# Nanobody mutations at a modelled acyl-CoA thioesterase interface

Target, an acyl-CoA thioesterase from the PVC group of bacteria: MRVPDEVIDENGHVNNVAYVQWMQDVAIRHFRALGGEEALGESGATWVARAHRIEYLRPAFAGDALEIATWIADVGRVSSKRCYEFFRAGEEKPLARGETDWVLVDIASGRPKRIPENLHALFKRG

Starting nanobody: QVQLVESGGGLVQPGGSLRLSCVASGFTSNNYLMNWFRQAPGKEREFVAGVLTQFNRTYYADSVKGRFTVSRDDAKNTVYLQMNSLKPEDTGVYYCKRVDYEDDRELWGQGTQVTVSS

The two are predicted to dock like this:
Amino acid sequence: MRVPDEVIDENGHVNNVAYVQWMQDVAIRHFRALGGEEALGESGATWVARAHRIEYLRPAFAGDALEIATWIADVGRVSSKRCYEFFRAGEEKPLARGETDWVLVDIASGRPKRIPENLHALFKRG
Amino acid sequence: QVQLVESGGGLVQPGGSLRLSCVASGFTSNNYLMNWFRQAPGKEREFVAGVLTQFNRTYYADSVKGRFTVSRDDAKNTVYLQMNSLKPEDTGVYYCKRVDYEDDRELWGQGTQVTVSS
Repeated sequence: MRVPDEVIDENGHVNNVAYVQWMQDVAIRHFRALGGEEALGESGATWVARAHRIEYLRPAFAGDALEIATWIADVGRVSSKRCYEFFRAGEEKPLARGETDWVLVDIASGRPKRIPENLHALFKRG
Repeated sequence: QVQLVESGGGLVQPGGSLRLSCVASGFTSNNYLMNWFRQAPGKEREFVAGVLTQFNRTYYADSVKGRFTVSRDDAKNTVYLQMNSLKPEDTGVYYCKRVDYEDDRELWGQGTQVTVSS
């Protein structure tokens, strides 16, 4: 992806908050690519990001080409930990690292819901 | 002090409309689920509709789809339930419930009465 101008702060660098949006976007894209929406079906559940942790290692600038690697590092009973690494294209050292605690919740109650076995199987492949 | 206050209930004829408001105060999180529930006399509370702020997603019970709409005004810390084409079976006390995911907090409002009667 290319860094758009609207996420550049007054210091000429990518705004740190932009990384949170990119983490969420790529997580949704990866989940869809795994077939996760079909596997979850009409269960009355949805994913909520409970916590993000981000390490900002080197700045990114307008027009930079970024590559984002993402993977599911751990799957628990109601939650999964997703990790991210951000790279400037052609560079081996990351600009940033992130992780998100994703929780499956029941929509009506708003409370955590057990991740079904078919999703566990998908997460092991992806 | 955290608080949820519902308003906008009343008596309305079948086919009519009402807009309910749920005003939140004292909350600092913007990562929440706000649901509307209703309770008819002698029955359990049932889910009506809700909004998850994180992805701006709305959810509706089958019985209200196409007639009710949830919306937000973040500047006023308010969630609305627009109820159209009201039926007698929509009668009940309507509650808002908020679940905040940053501090694992949930809270109910005190309720507002909606009566749909000829």

The nanobody initially covered target strand residues Thr46, Val48, Ala49, Trp102 and Val105, helix residue Ile28, and the stretch from Ile107 to Arg111. Its three variable loops, CDR1 to CDR3, supplied most contacts. Numbering is sequential along each chain rather than by an antibody scheme. All structures and binding changes are computational predictions, not observations.

## Trial 1: Q54Y, F55D and V99Q

Binder Gln54 touched target Val48 and Ala49, Phe55 lay against target Ile28 and Trp102, and Val99 met target Gly110. By the model's reckoning, the variant was a far weaker binder than the starting design. It could not be placed reliably. Putting a charge against nonpolar side chains at position 55 was one plausible cause.

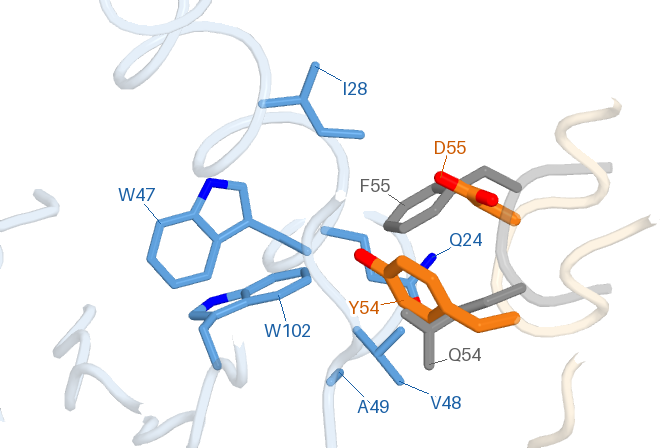
Q54Y and F55D near target Ile28, Val48, Ala49 and Trp102, with old side chains gray, new ones orange and target residues blue. These views use one predicted model apiece and draw its polar contacts as dashes; the description keeps to bonds found in a majority of the models.

## Trial 2: Y59Q and E106W

Binder Tyr59 hydrogen-bonded to target Thr46 and rested on it and Ile107, while Glu106 formed a salt bridge with target Arg111. The pair was likely a large setback. No dependable binding arrangement emerged, perhaps because an aromatic contact and a charge pair were removed together.

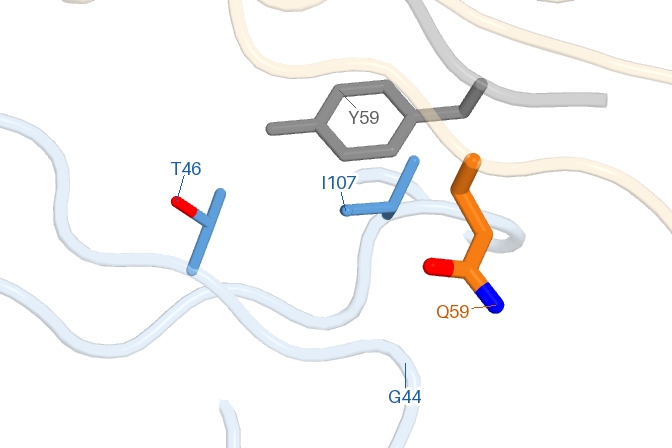
Y59Q beside target Gly44, Thr46 and Ile107.

## Trial 3: T53S and Y59F

Binder Thr53 had no stable contact, and Tyr59 met target Thr46 and Ile107. In simulations of the complex, the variant was predicted to bind more favorably, and it became the running best. Ser53 stayed free, Phe59 kept the packing without the hydrogen bond, and binder Leu33 gained contact with target Ile107. The hydroxyl appeared dispensable, although neither mutation could be credited alone.

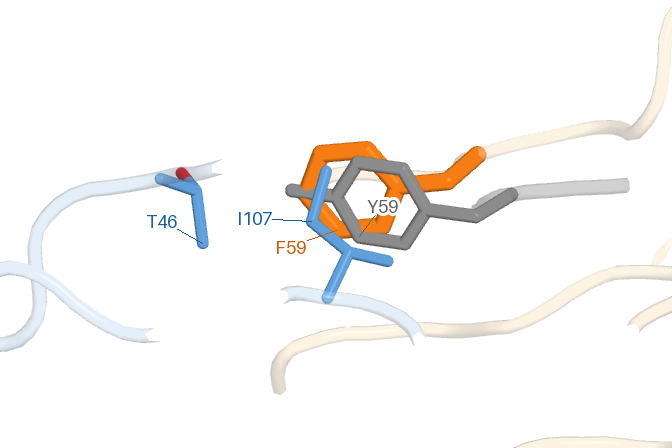
Y59F beside target Thr46 and Ile107.

## Trial 4: N56D

Asn56, in the binder's CDR2, made no lasting contact. By the model's reckoning, the N56D variant was about as good a binder as the running best, and it was not kept. Asp56 also found no partner, which probably left its charge with little effect.

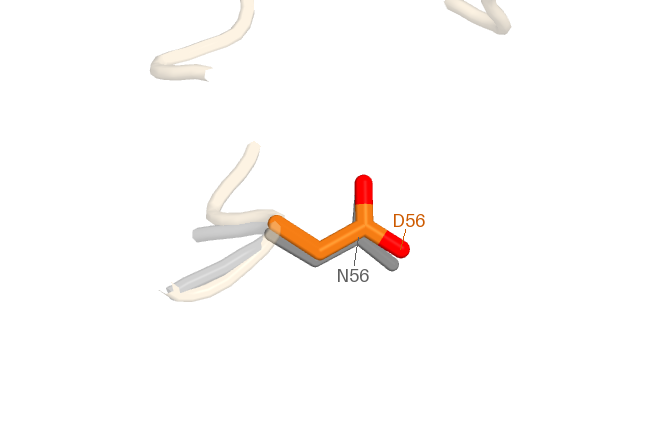
N56D, with no target residue close enough to draw.

## Trial 5: L33I, N35P and Y101M

Binder Leu33 touched target Ile107, and Asn35 hydrogen-bonded to the target backbone at Ile107 and Ala108. Tyr101 covered target Val48, Val105 and Gly110, bonding to the glycine's backbone. The combination was likely a major setback. Ile33 kept its contact, but Pro35 merely rested on Ala108 and Met101 no longer reached Val105. Neither replacement retained the hydrogen bonds, a plausible source of the loss.

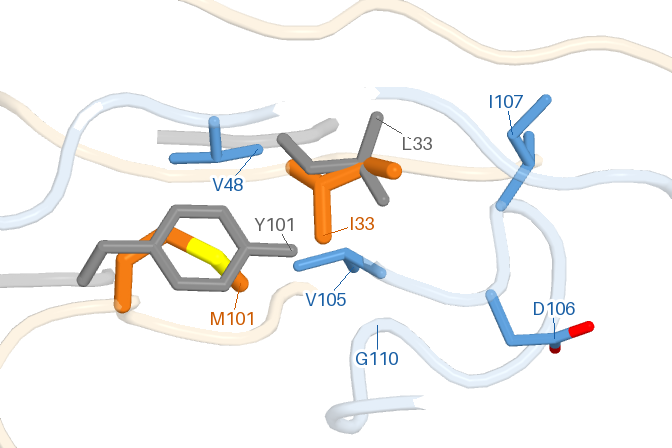
Y101M and L33I near target Val48, Val105, Ile107 and Gly110.

## Trial 6: F59Y and E106Q

Binder Phe59 lay against target Thr46 and Ile107, and Glu106 paired with target Arg111. Simulations predicted that the variant would bind less favorably than the running best. Tyr59 regained its hydrogen bond to Thr46, but binder Arg57 lost one to that residue, and neutral Gln106 only grazed target Ser109 and Arg111. The missing salt bridge may have contributed.

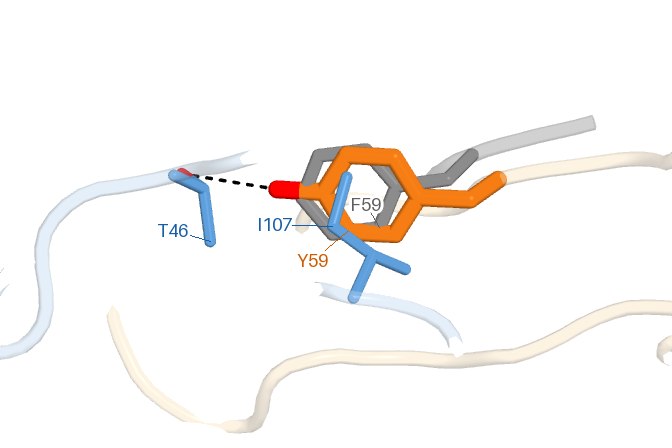
F59Y beside target Thr46 and Ile107.

## Trial 7: L52G

Leu52, in the binder's CDR2, rested on target Val48. By the model's reckoning, the L52G variant was a stronger binder, and it became the running best.

Gly52 only brushed target Thr46, but the nanobody shifted. Binder Gln54 exchanged its backbone bond to target Ala49 for contacts with Gln24 and Trp102. Binder Phe55 now sat among target Ala27, Ile28, Phe31, Trp47 and Trp102, and Arg57 formed a salt bridge with target Glu37. Removing the leucine side chain probably let CDR2 settle more closely.

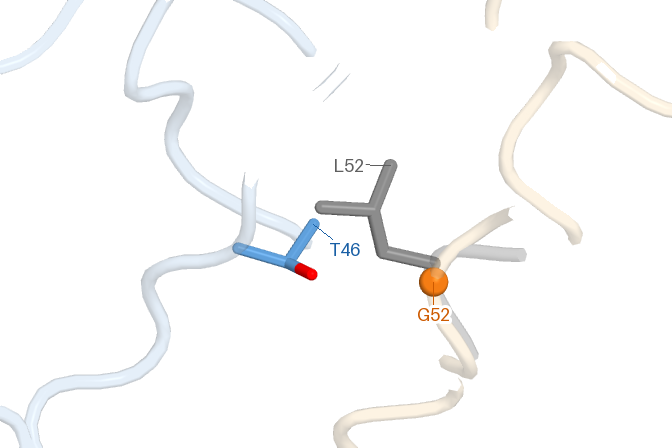
L52G near target Thr46, with the old binder laid onto the new pose.

## Trial 8: G52D and F55I

Binder Gly52 lay near target Thr46, and Phe55 occupied the nonpolar pocket around target Phe31 and Trp47. The pair was likely a severe setback. The variant's position was uncertain. Aspartate may have crowded the space glycine had cleared, and branched isoleucine may have fitted poorly in place of a flat ring.

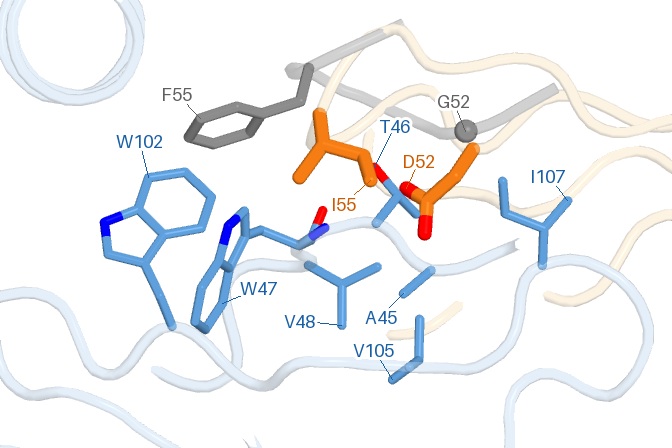
F55I and G52D near target Thr46, Trp47, Val48 and Trp102, with the variant laid onto the earlier design's pose.

## Trial 9: N31L, N35Y and R57I

Binder Asn31 bonded to the target backbone at Ala49, and Asn35 at Ile107 and Ala108. Arg57 paired with target Glu37, lay along Leu40 and Thr46, and bonded to the backbone of Gly41 and Ala45. In simulations, the variant was predicted to bind far less favorably than the running best. No reliable complex was obtained, plausibly because three polar anchors gave way to more hydrophobic residues.

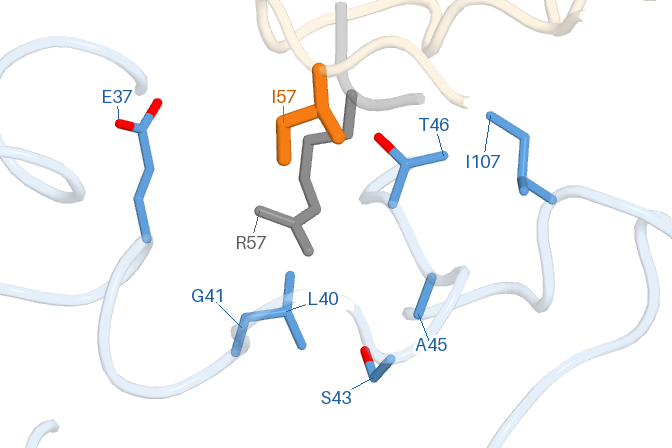
R57I near target Glu37, Leu40, Gly41, Ala45 and Thr46.

## Trial 10: N35R and V51A

Binder Asn35 held the target backbone at Ile107 and Ala108, while Val51 scarcely reached target Ile107. By the model's reckoning, the variant roughly matched the running best, and it was not kept. Arg35 bonded to the target backbone at Ala108 and Ser109, and Ala51 remained marginal. Packing increased elsewhere but decreased at binder Tyr101. Arginine apparently took over asparagine's role as a hydrogen-bond donor.

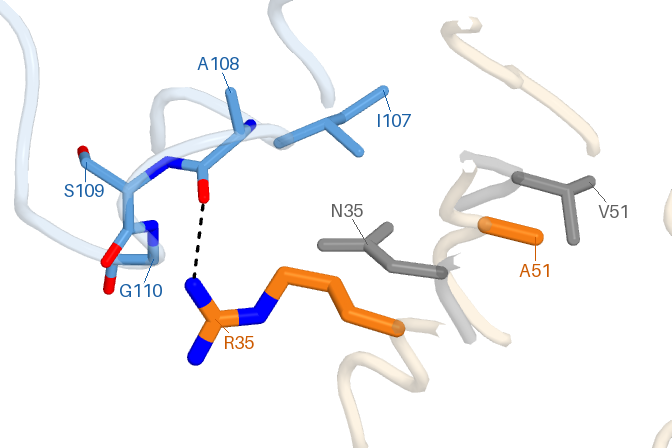
N35R and V51A near target Ile107, Ala108, Ser109 and Gly110.

## Trial 11: V51K and F55V

Binder Val51 grazed target Ile107, and Phe55 filled the target's aromatic pocket. The pair was likely a large setback. The model gave no trustworthy placement. Valine may have underfilled the pocket, or lysine may have brought bulk and charge to an unsuitable spot.

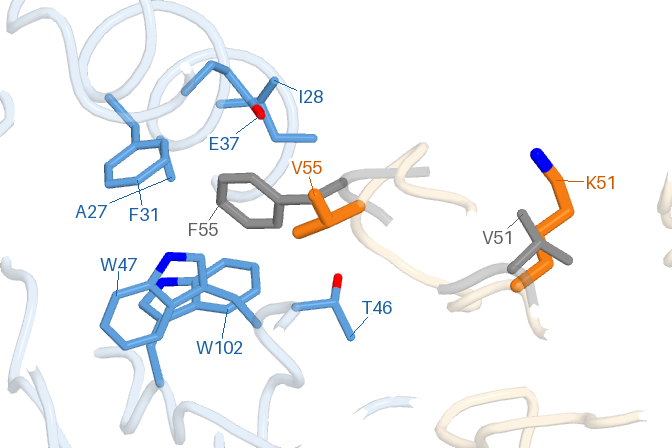
F55V and V51K near target Ile28, Phe31, Trp47 and Trp102.

## Trial 12: F59Y

In the shifted complex, binder Phe59 rested on target Gly44 and Ile107. Simulations predicted that the F59Y variant would bind about as favorably as the running best, which was retained. Tyr59 made the same contacts and no hydrogen bond, suggesting that the hydroxyl mattered little in this orientation.

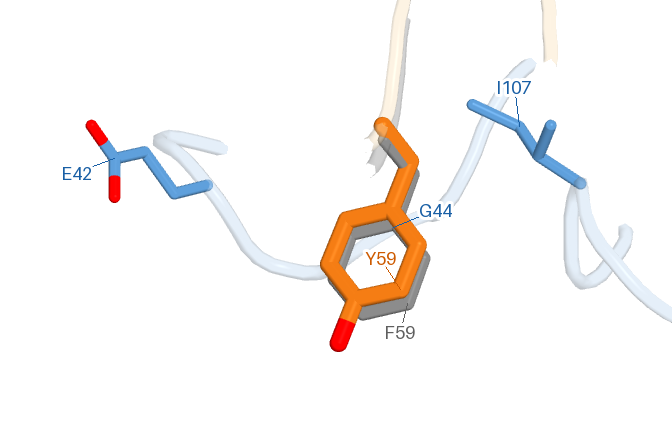
F59Y near target Glu42, Gly44 and Ile107.

## Trial 13: S53T, F55G and F59Y

Binder Ser53 bonded to the backbone of target Trp47, Phe55 sat in the pocket, and Phe59 touched target Gly44 and Ile107. By the model's reckoning, the variant was a weaker binder than the running best. Thr53 kept the bond, Tyr59 touched only Gly44, and Gly55 made no stable contact. Since F59Y alone had been neutral, the emptied pocket was the likeliest explanation.

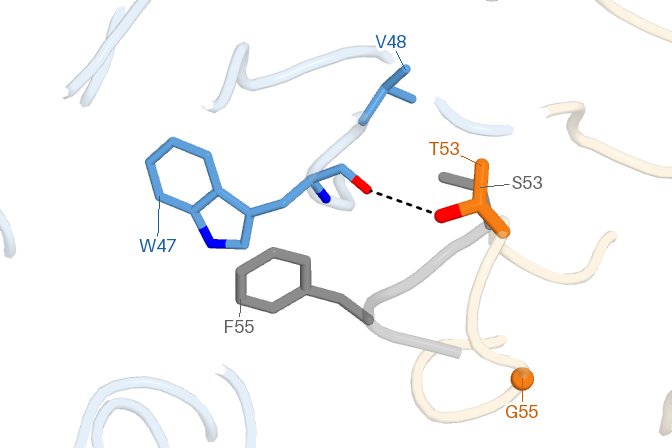
F55G and S53T near target Trp47 and Val48, with the old binder laid onto the new pose.

## Trial 14: G52L, T58A and Y101H

Binder Gly52 and Thr58 lightly touched target Thr46 and Ile107, respectively. Tyr101 spanned target Val48, Arg50, Val103, Val105 and Pro112. The combination was likely a major setback. Leu52 returned to Val48, and the nanobody shifted, losing hydrogen bonds from its Asn31 to target Ala49 and its Gln54 to target Gln24. Ala58 made no contact, and His101 reached only Val48. Restored bulk at 52 and a smaller ring at 101 may both have hurt.

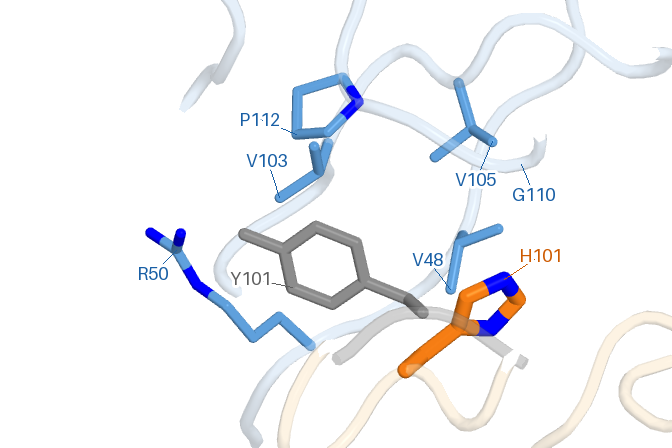
Y101H near target Val48, Arg50, Val103, Val105 and Pro112.

## Trial 15: F55G and N56G

Binder Phe55 occupied the pocket, while Asn56 had no partner. In simulations of the complex, the variant was predicted to bind less favorably than the running best. Gly56 stayed free, and Gly55 formed a backbone hydrogen bond with target Arg32 that apparently could not replace the ring's packing. The added loop flexibility may also have been costly.

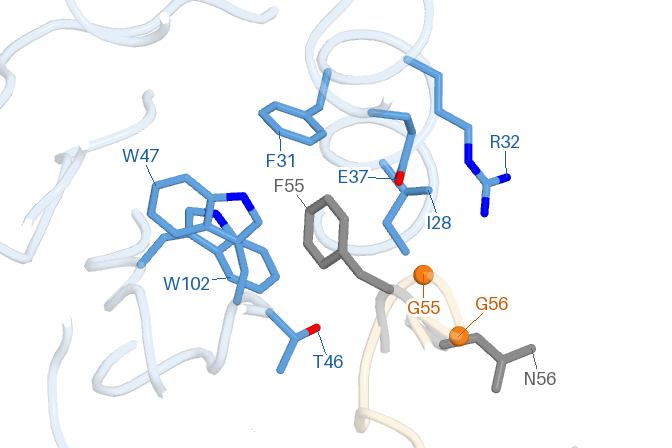
F55G and N56G near target Ile28, Phe31, Arg32, Trp47 and Trp102.

## Trial 16: N30D, M34S and F59H

Binder Asn30 and Met34, both in CDR1, had no lasting contacts, and Phe59 lay on target Gly44 and Ile107. By the model's reckoning, the variant was a stronger binder and became the running best. Asp30 grazed target Gln21 and Gln24, Ser34 stayed free, and His59 preserved the packing. Binder Phe55 gained a backbone bond with target Arg32, Asn31 packed against target Ala49, and Tyr101 bonded to target Gly110 while losing some packing. The benefit may have been indirect and could not be assigned to one mutation.

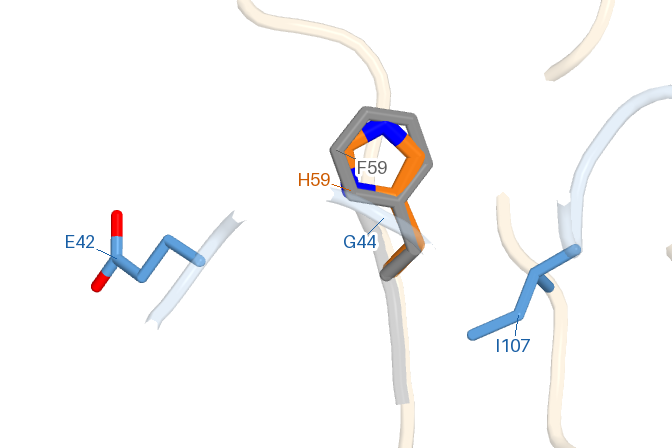
F59H near target Glu42, Gly44 and Ile107.

## The final design

The best design overall carried N30D, M34S, L52G, T53S and Y59H relative to the start. It was predicted to bind far better, with a confidently modelled interface.

Final sequence: QVQLVESGGGLVQPGGSLRLSCVASGFTSDNYLSNWFRQAPGKEREFVAGVGSQFNRTHYADSVKGRFTVSRDDAKNTVYLQMNSLKPEDTGVYYCKRVDYEDDRELWGQGTQVTVSS

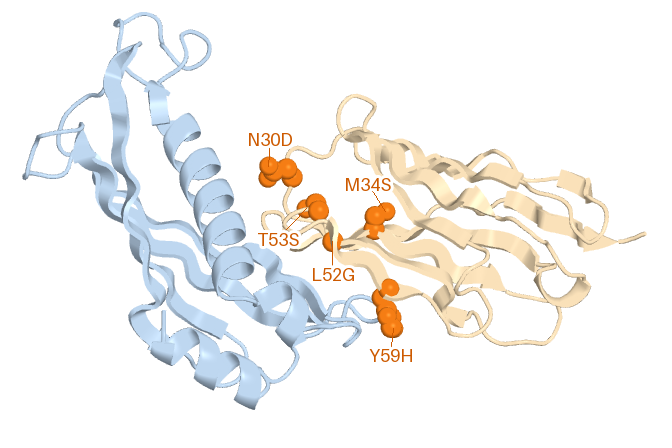
The final complex, with the target pale blue, the binder pale orange and side chains that differ from the start as orange spheres.

## What the predictions favored

The predictions favored a CDR2 with glycine at 52, the only mutation to help when tested alone, and phenylalanine at 55 against target Ile28, Phe31, Trp47 and Trp102. Binder Arg57 supplied a long, positive side chain for target Glu37 and nearby backbone, and framework Lys65 paired with target Glu42. At binder position 59, the rings of phenylalanine, tyrosine and histidine all fitted over target Gly44 and Ile107.

Elsewhere, the predictions favored hydrogen-bond donors at binder positions 31 and 35 for the target's backbone, Leu33 against target Ile107, and Tyr101 across target Val48 and Val105. They argued against restoring a side chain at 52, replacing Phe55 or Tyr101, or removing the polar groups at 31, 35, 57 and 106. These cautions came mostly from combined mutations, so the individual costs remained uncertain.